The target is a Sel1 repeat family protein from Gammaproteobacteria: MVSQAIKARNDYLRGRRLETGDGCPVDLVFAAYFYRRAALRGLAEAQHALGFLYATGQGVTLNETMAVHWFEAAARQNQVSAQHNLGVMYAEGRGVPRNEEIAVRWFYQAALGGSAEAREWLARCEPGQAIGNNP

The starting binder is a nanobody of 117 residues: QLQLVESGGGLVQAGGSLRLSCTASGSTGVMGWFRQGPGKEREFVAYIWRRSGKAYYADSVKGRFTISRDNAKNTLYLQMNSLKSEDTAVYYCAALALGRPDQYAVWGKGTRVTVSS

The predicted pose of the binder on its target:
């Protein structure tokens, strides 16, 4: 008997193989289909992957509002990639109104979760001093 | 597919000035400069937010370097004054972009700055 968590994981892995062409031709439409099945079951990795496809228009029609929706679901589960990408969406006003303060908070969460890029960008910024420093 | 192209590197005497440019193929919310000296790890130099214009600097360049951007041209600048030999490095333009694990920053190819005595 296969649990719902195992089914979600299997769908996610199938989506990954279709997206990367691992053992099969690339098929972004089917990658999105399998990611959506896993994302609806709550798997954070799939929520992030689906959000990324929406944000880039790969396998689905580009929809930045839907991308933010899925990135937010994954980010609230501490998925580091989604926290980073949600930060980018806020910094650029993509699918949400631009908000640099919210972007910094999500980048900071990604850094705490081990994002090397977020750490590099924030390494010289102390909390409370990141905004308003001299040129 | 954001692309970054640096220019403006060259040979300059200590105490001199140089201005680096980085043209982006599209707009970004956060851009910055990093550098890698001979035999050293890449290090942060400065970054700037697109709309607020707030800028942040490494302590080693504060007061000597100024980061700025021209949003209409999607161009980032680094004005480097009072250059020292320790500023010798390849300077990389970078931007935070949507990404996959280990691919969150977009990097230019770099432009070399050599400061001679």
């Amino acid at each position: 008997m296969v649990s719902q968590a195992i089914k979600a994981r299997n769908d996610y892995l199938r989506g990954r193989r279709l997206e990367t062409g691992d053992g099969c031709p690339v098929d972004l439409v089917f990658a999105a289909y399998f990611y959506r099945r896993a994302a609806l079951r709550g798997l954070a990795e799939a929520q992030h992957a689906l959000g990324f496809l929406y944000a880039t228009g790969q396998g689905v029609t580009l929809n930045e509002t839907m991308a933010v929706h899925w990135f937010e679901a994954a980010a609230r589960q501490n998925q580091v990639s989604a926290q980073h990408n949600l930060g980018v969406m806020y910094a650029e006003g993509r699918g949400v109104p631009r908000n640099e303060e919210i972007a910094v908070r999500w980048f900071y969460q990604a850094a705490l979760g081990g994002s090397a890029e977020a750490r590099e960008w924030l390494a010289r910024c102390e909390p409370g001093q990141a905004i308003g420093n001299n040129p | 597919q954001l692309q970054l192209v640096e220019s403006g590197g060259g040979l300059v005497q200590a105490g001199g000035s140089l201005r680096l440019s980085c043209t982006a193929s599209g707009s970004t919310g956060v851009m910055g400069w990093f550098r890698q000296g001979p035999g050293k790890e890449r290090e942060f130099v400065a970054y700037i937010w697109r709309r607020s214009g707030k800028a942040y600097y490494a302590d080693s360049v504060k007061g000597r370097f100024t980061i700025s951007r021209d949003n209409a041209k999607n161009t980032l600048y680094l004005q480097m004054n009072s250059l020292k030999s320790e500023d010798t490095a390849v300077y990389y333009c970078a931007a935070l972009a949507l990404g996959r694990p280990d691919q969150y920053a977009v990097w230019g190819k770099g432009t070399r700055v050599t400061v001679s005595s």

The site lies mostly on the target's helices. At one end, target W121, F107 and V104 offer a nonpolar surface that meets binder Y47, W49 and L96. Beside it, target R98 and E100 face the binder's CDR2 loop, around positions 49 to 52. The binder's CDR3 loop, around positions 96 to 105, runs across target H84 and N85 toward F52. Positions are counted straight along each chain, with no antibody numbering scheme.

All structures here are models, and every effect on binding is predicted from them rather than measured. Each mutant is compared with the parent sequence, meaning the best design up to that point.

Is the interaction with the target likely to be reinforced by Y56->W/Y104->N? No, it is predicted to be badly undermined. In the parent sequence, binder Y56 rests against target C125, A130 and I131, while binder Y104 hydrogen bonds to target S81 and leans on H84 and E117. The mutant enlarges one aromatic side chain and removes the other. It cannot be placed reliably on the target, and neither substitution can be singled out.

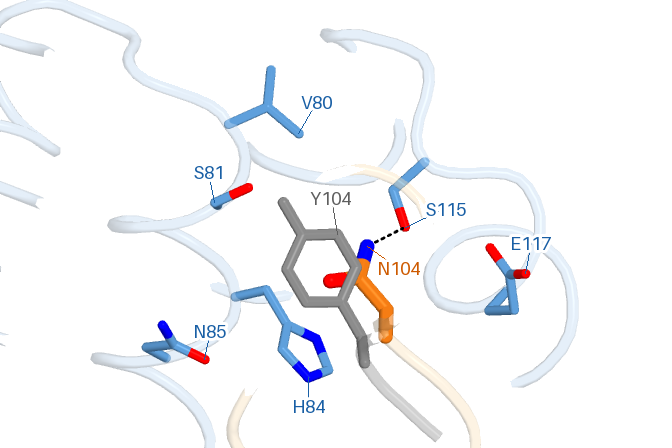
Binder Y104->N, with the old side chain in gray, the new one in orange, and target residues including S81, H84 and E117 in blue. Each close-up shows one of several predicted models, with close polar atoms joined by dashes; only those that persist from model to model count as bonds in the text.

Does A97->V/Y104->A render the binder less effective at binding the target? No, it should be about equally effective. Binder V97 keeps the backbone hydrogen bond to target H84. Binder A104 loses the tyrosine's bond to target S81, but still touches H84 and E117 and adds a backbone bond to H84. Binder P101 also comes into contact with target S81, so new contacts may offset the missing ring. The parent sequence stays.

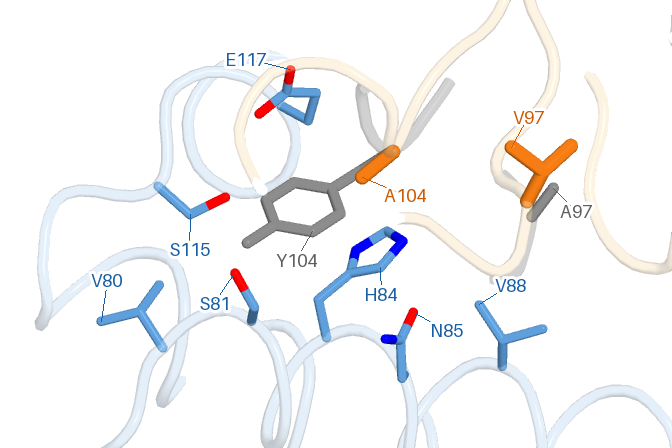
Binder A97->V/Y104->A near target S81, H84, N85 and E117.

Could G99->S/Y104->A weaken the interaction? Yes, weaker binding is predicted. Binder G99 makes a backbone hydrogen bond to target N85 in the parent sequence, whereas the mutant has no dependable bound arrangement. Since Y104->A is tolerated alongside A97->V, the polar serine is a plausible suspect, although the valine could have masked a cost of losing the tyrosine.

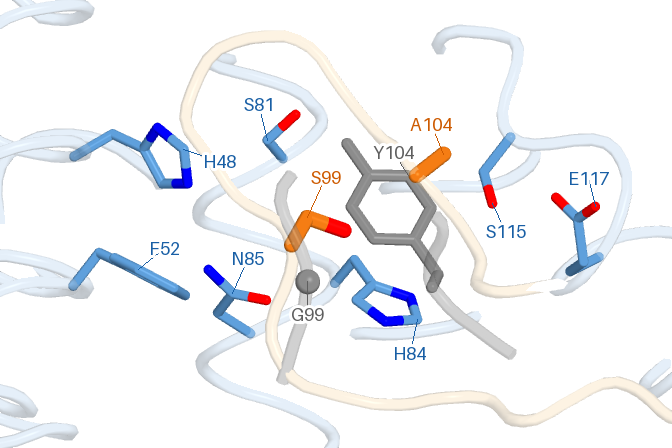
Binder G99->S/Y104->A with target H48, S81, H84 and N85.

Does Y47->A/L96->Y hurt or help binding? It is expected to hurt a great deal. Both original side chains touch target W121, with binder Y47 also reaching target C125 and binder L96 reaching target H84 and F107. Alanine removes a broad contact surface, and tyrosine may crowd the space that leucine fills. No convincing complex emerges to show which matters more.

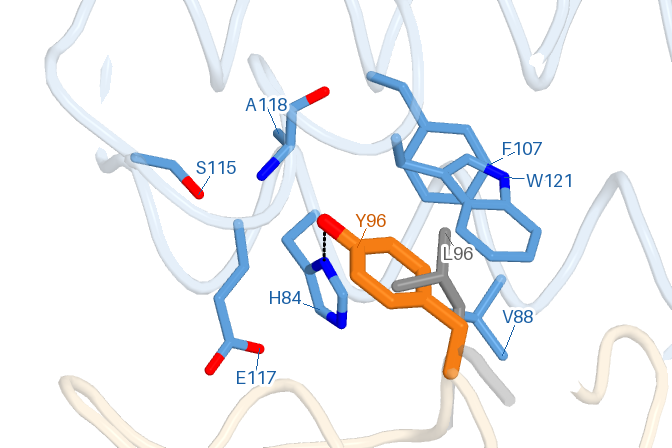
Binder L96->Y among target H84, F107 and W121.

Does G99->A reduce binding to the target? No, predicted binding holds about level. Binder A99 retains the backbone hydrogen bond to target N85 and adds one to H48. There seems to be room for a methyl group here, but the extra bond brings no clear benefit, and the parent sequence is kept.

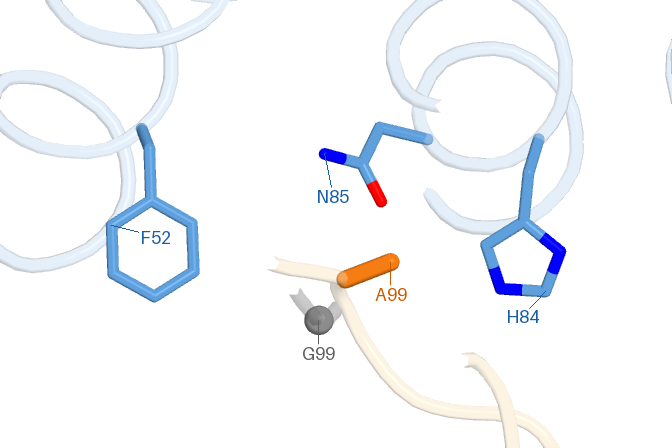
Binder G99->A beside target F52, H84 and N85.

Does L96->H make this binder stickier? No, it is predicted to be far less sticky. Binder L96 nestles among the rings of target H84, F107 and W121, and with histidine there the binder finds no well-defined placement. This substitution stands alone, so it shows that the position matters. A flat, polar ring is probably a poor replacement for a branched hydrocarbon in such surroundings.

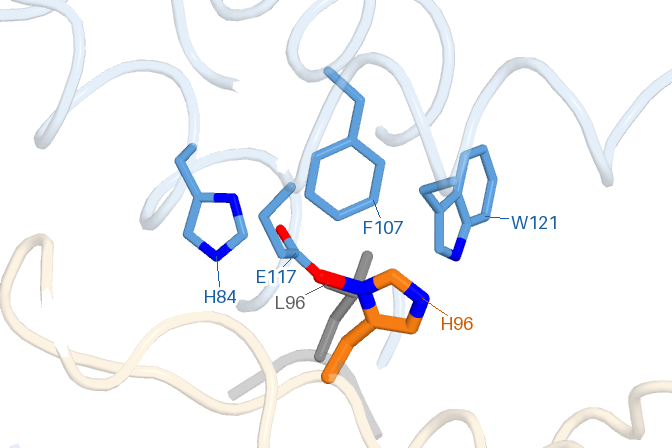
Binder L96->H with target H84, F107, E117 and W121.

Is the interaction likely to be reinforced by W49->K/Y104->S? No, the prediction is a severe loss. Binder W49 spreads over target E100, A103, V104 and F107, a largely nonpolar patch. Lysine could in principle pair with the glutamate, but it lacks the indole's broad face, and serine strips the ring from binder position 104. The mutant's bound geometry is uncertain, and the two effects cannot be separated.

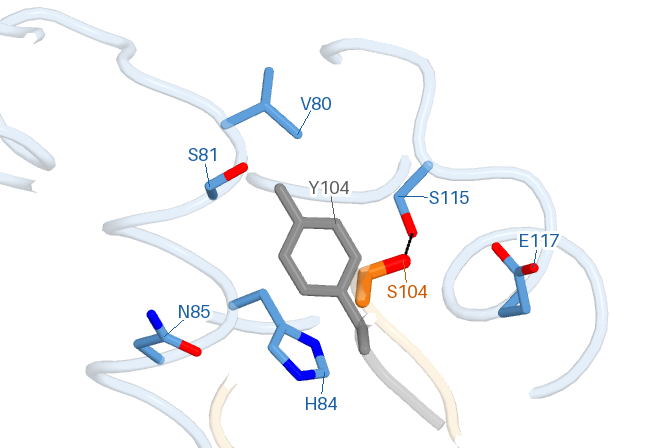
Binder Y104->S near target S81, H84 and E117.

Does W49->N render the binder less effective? Yes, its computed binding is much poorer. Changing only this tryptophan leaves no trustworthy model of the complex. Asparagine is short and polar, and presumably cannot cover target A103, V104 and F107 or shield them from water as the large ring does.

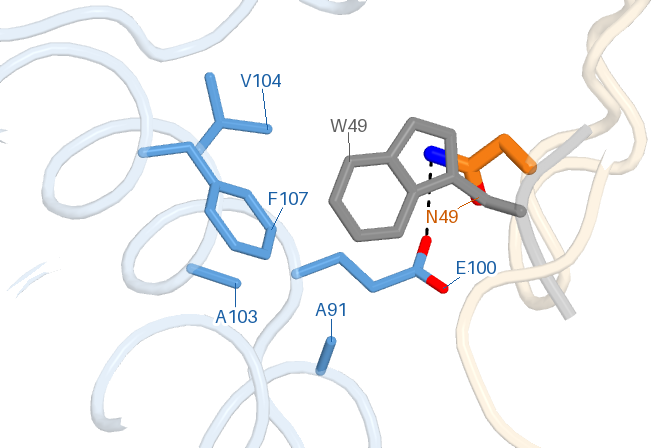
Binder W49->N facing target E100, A103, V104 and F107.

Could R51->G weaken the interaction? Unlikely; it is predicted to strengthen it greatly. Binder R51 lies against target R98, putting two positive side chains together. Glycine drops that contact while keeping the backbone hydrogen bond to target E100, and binder G29 gains a backbone bond to target E92. Relief from repulsion, or glycine's greater backbone freedom, may let the binder seat better. This mutant becomes the parent sequence.

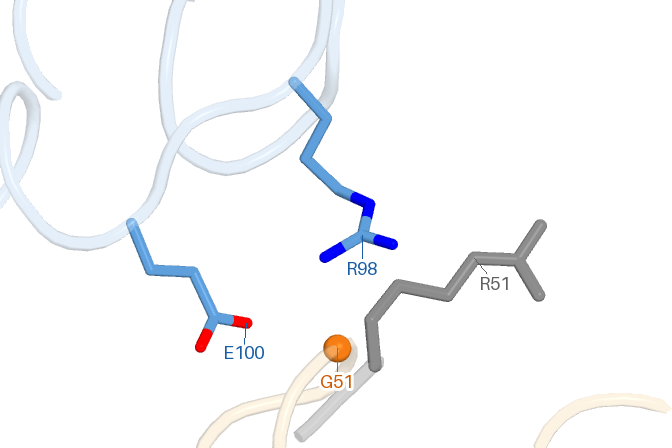
Binder R51->G beside target R98 and E100.

Does A97->V/G99->A hurt or help? It helps, according to the prediction. Binder V97 keeps its backbone bond to target H84, and binder A99 bonds to target H48 as well as N85. Nearby, binder L98 now touches target F52, and binder Y104 gains a backbone bond to target H84. Slightly larger side chains may settle the loop against the helices.

Both substitutions appear in neutral mutants above, so the benefit may depend on combining them or on having binder G51 in place. Both join the parent sequence.

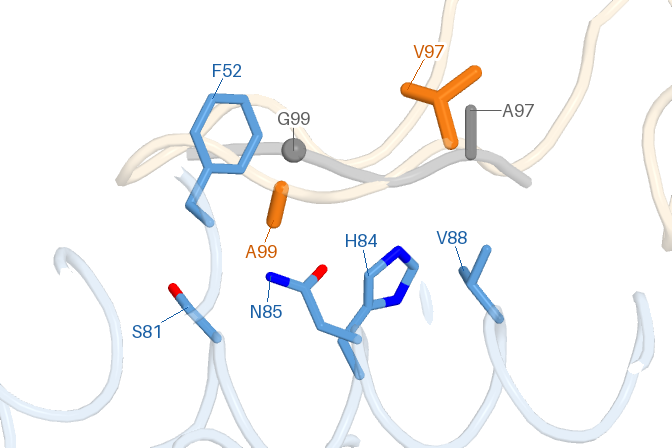
Binder A97->V/G99->A with target F52, H84, N85 and V88.

Does W49->V/Y56->M reduce binding? Yes, predicted binding falls sharply, and the mutant has no reliable docked position. In this parent sequence, binder W49 covers target A91, E100, A103, V104 and F107, while binder Y56 only grazes target C125. That makes the tryptophan the likelier loss, though the pair does not isolate it. Valine is nonpolar but probably too small to span the patch.

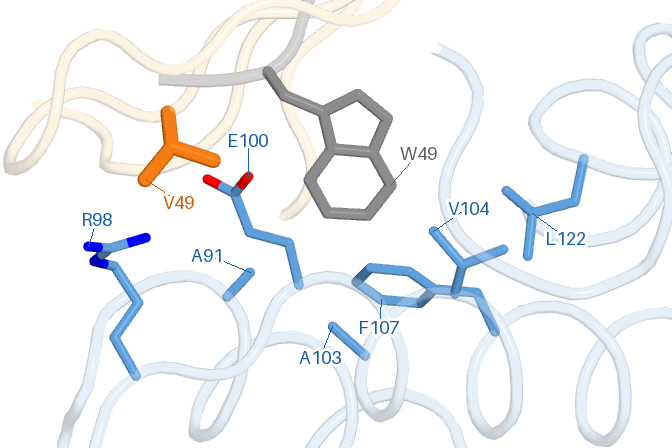
Binder W49->V facing target A91, E100, V104 and F107.

Does W49->F/G51->S make the binder stickier? No, it is modelled as less sticky. Binder F49 still meets target A91, E100 and V104 but no longer reaches A103 or F107, and binder S51 restores a contact with target R98. New contacts from binder V30 to target F107 and from binder Y104 to target S115 do not make up the difference. The smaller ring, the lost glycine or both could be responsible.

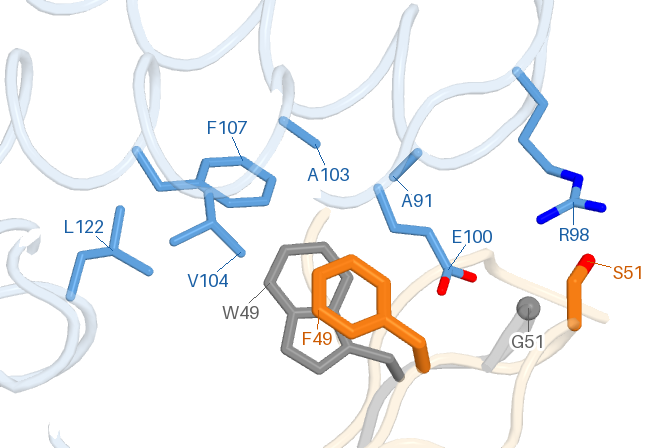
Binder W49->F/G51->S with target R98, E100, A103 and F107.

Is the interaction likely to be reinforced by R100->L? No, it is expected to be undermined. Both side chains lie against target F52, so the direct contacts do not explain the result. Next door, binder A99 picks up a contact with target S81 but loses its backbone bond to H48, which suggests an unfavorable shift of the loop.

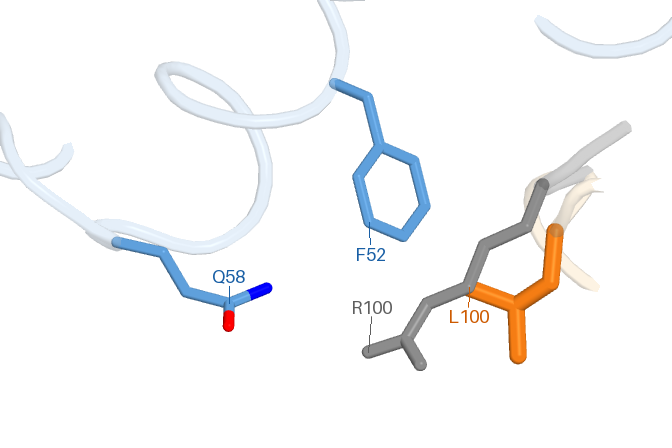
Binder R100->L near target F52 and Q58.

Does S52->N/A105->D render the binder less effective? Yes, it is predicted to be far less effective. Binder S52 hydrogen bonds to target E100 through both backbone and side chain, and asparagine keeps only the backbone bond. Binder D105 gives up alanine's backbone bond to target E117 and instead touches and hydrogen bonds to W121. The lost bonds may be costly, as may a negative charge near this aromatic and acidic stretch of the target.

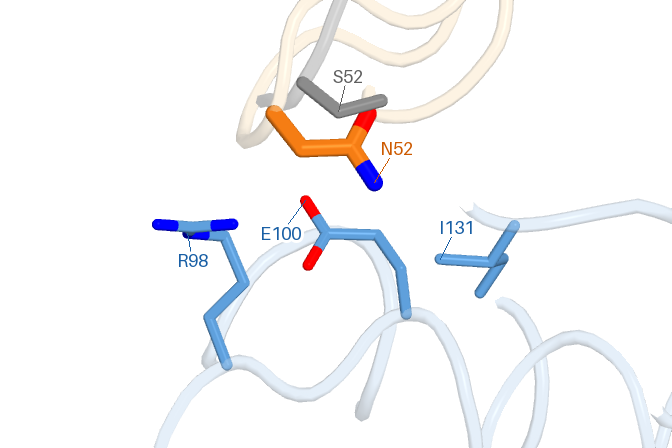
Binder S52->N with target R98, E100 and I131.

Could Q103->E weaken the interaction? Unlikely; predicted binding stays similar. Binder Q103 only brushes target E117, and glutamate makes no lasting contact with the target. The position seems peripheral enough to accept a charge, and the parent sequence is unchanged.

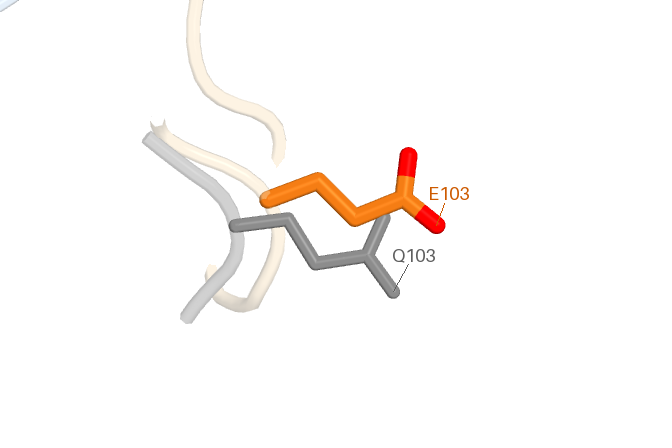
Binder Q103->E, with no target residue close enough to be drawn.

Does R50->L/P101->G hurt or help binding? It is predicted to help. Leucine removes the positive charge that binder R50 holds near target R98, and itself just skims target E100. Binder G101 trades proline's contact with target H48 for a faint one with S81.

Meanwhile, binder R100 gains a hydrogen bond to target Y35 and a contact with A49, though it also approaches the target's positive R16. Less repulsion in one loop and more freedom in the other could each contribute. Both substitutions enter the parent sequence.

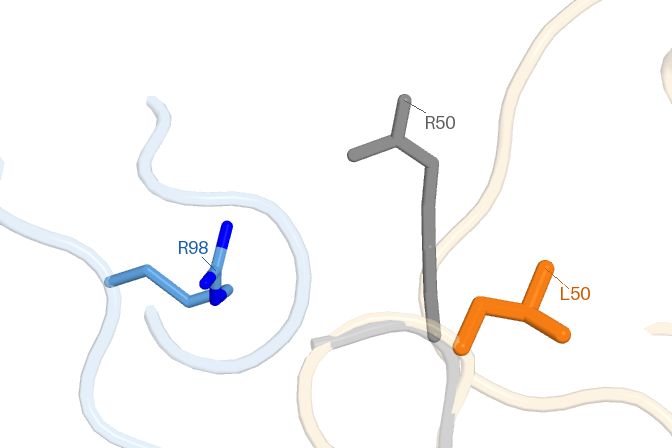
Binder R50->L beside target R98.

Does Q103->N reduce binding? No, binding is expected to hold. The shorter amide loses glutamine's marginal contact with target E117, and binder Y104 and A105 lose their backbone bonds to that same residue. Those bonds may therefore contribute little in this setting. The substitution is not carried forward.

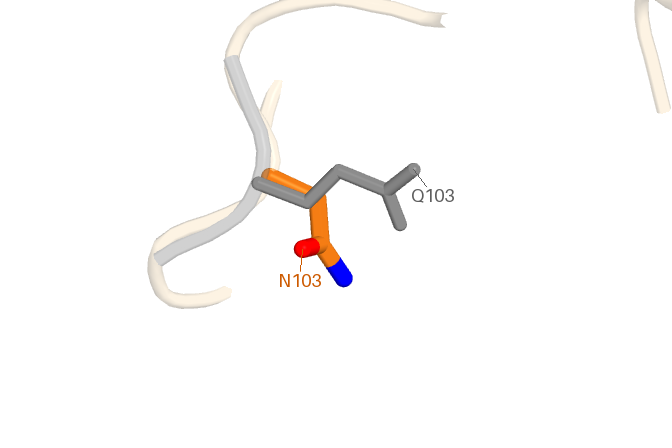
Binder Q103->N, with no target residue near enough to appear.

The best design overall carries R50->L/R51->G/A97->V/G99->A/P101->G and is predicted to bind far better than the starting nanobody. Its sequence is: QLQLVESGGGLVQAGGSLRLSCTASGSTGVMGWFRQGPGKEREFVAYIWLGSGKAYYADSVKGRFTISRDNAKNTLYLQMNSLKSEDTAVYYCAALVLARGDQYAVWGKGTRVTVSS

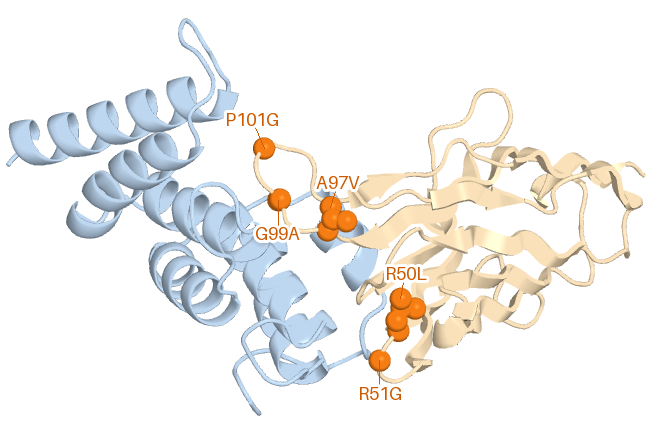
The whole final complex, with the target in pale blue, the binder in pale orange, and side chains that differ from the start as orange spheres.

For this target, the predictions favor a binder built around two nonpolar anchors. Binder position 49 does best with tryptophan, broad enough to cover target A91, A103, V104 and F107. Binder position 96 does best with leucine among target H84, F107 and W121, while binder V30, F34, Y47 and A94 also gather around that target tryptophan. Every mutant that shrinks the first anchor or puts a polar ring at the second is predicted to bind worse.

Facing target R98 and E100, the favored binder loop is uncharged, with leucine at 50, glycine at 51 and a serine at 52 that hydrogen bonds to the glutamate. Positive charge close to target R98 is best avoided.

Along target H48, H84 and N85, the predictions favor backbone hydrogen bonds from binder V97 and A99, with nonpolar L98 between them, followed by arginine at 100 and glycine at 101. Binder position 103 tolerates the polar replacements tried, whereas leucine at 100 and the pairing of asparagine at 52 with aspartate at 105 are changes to avoid.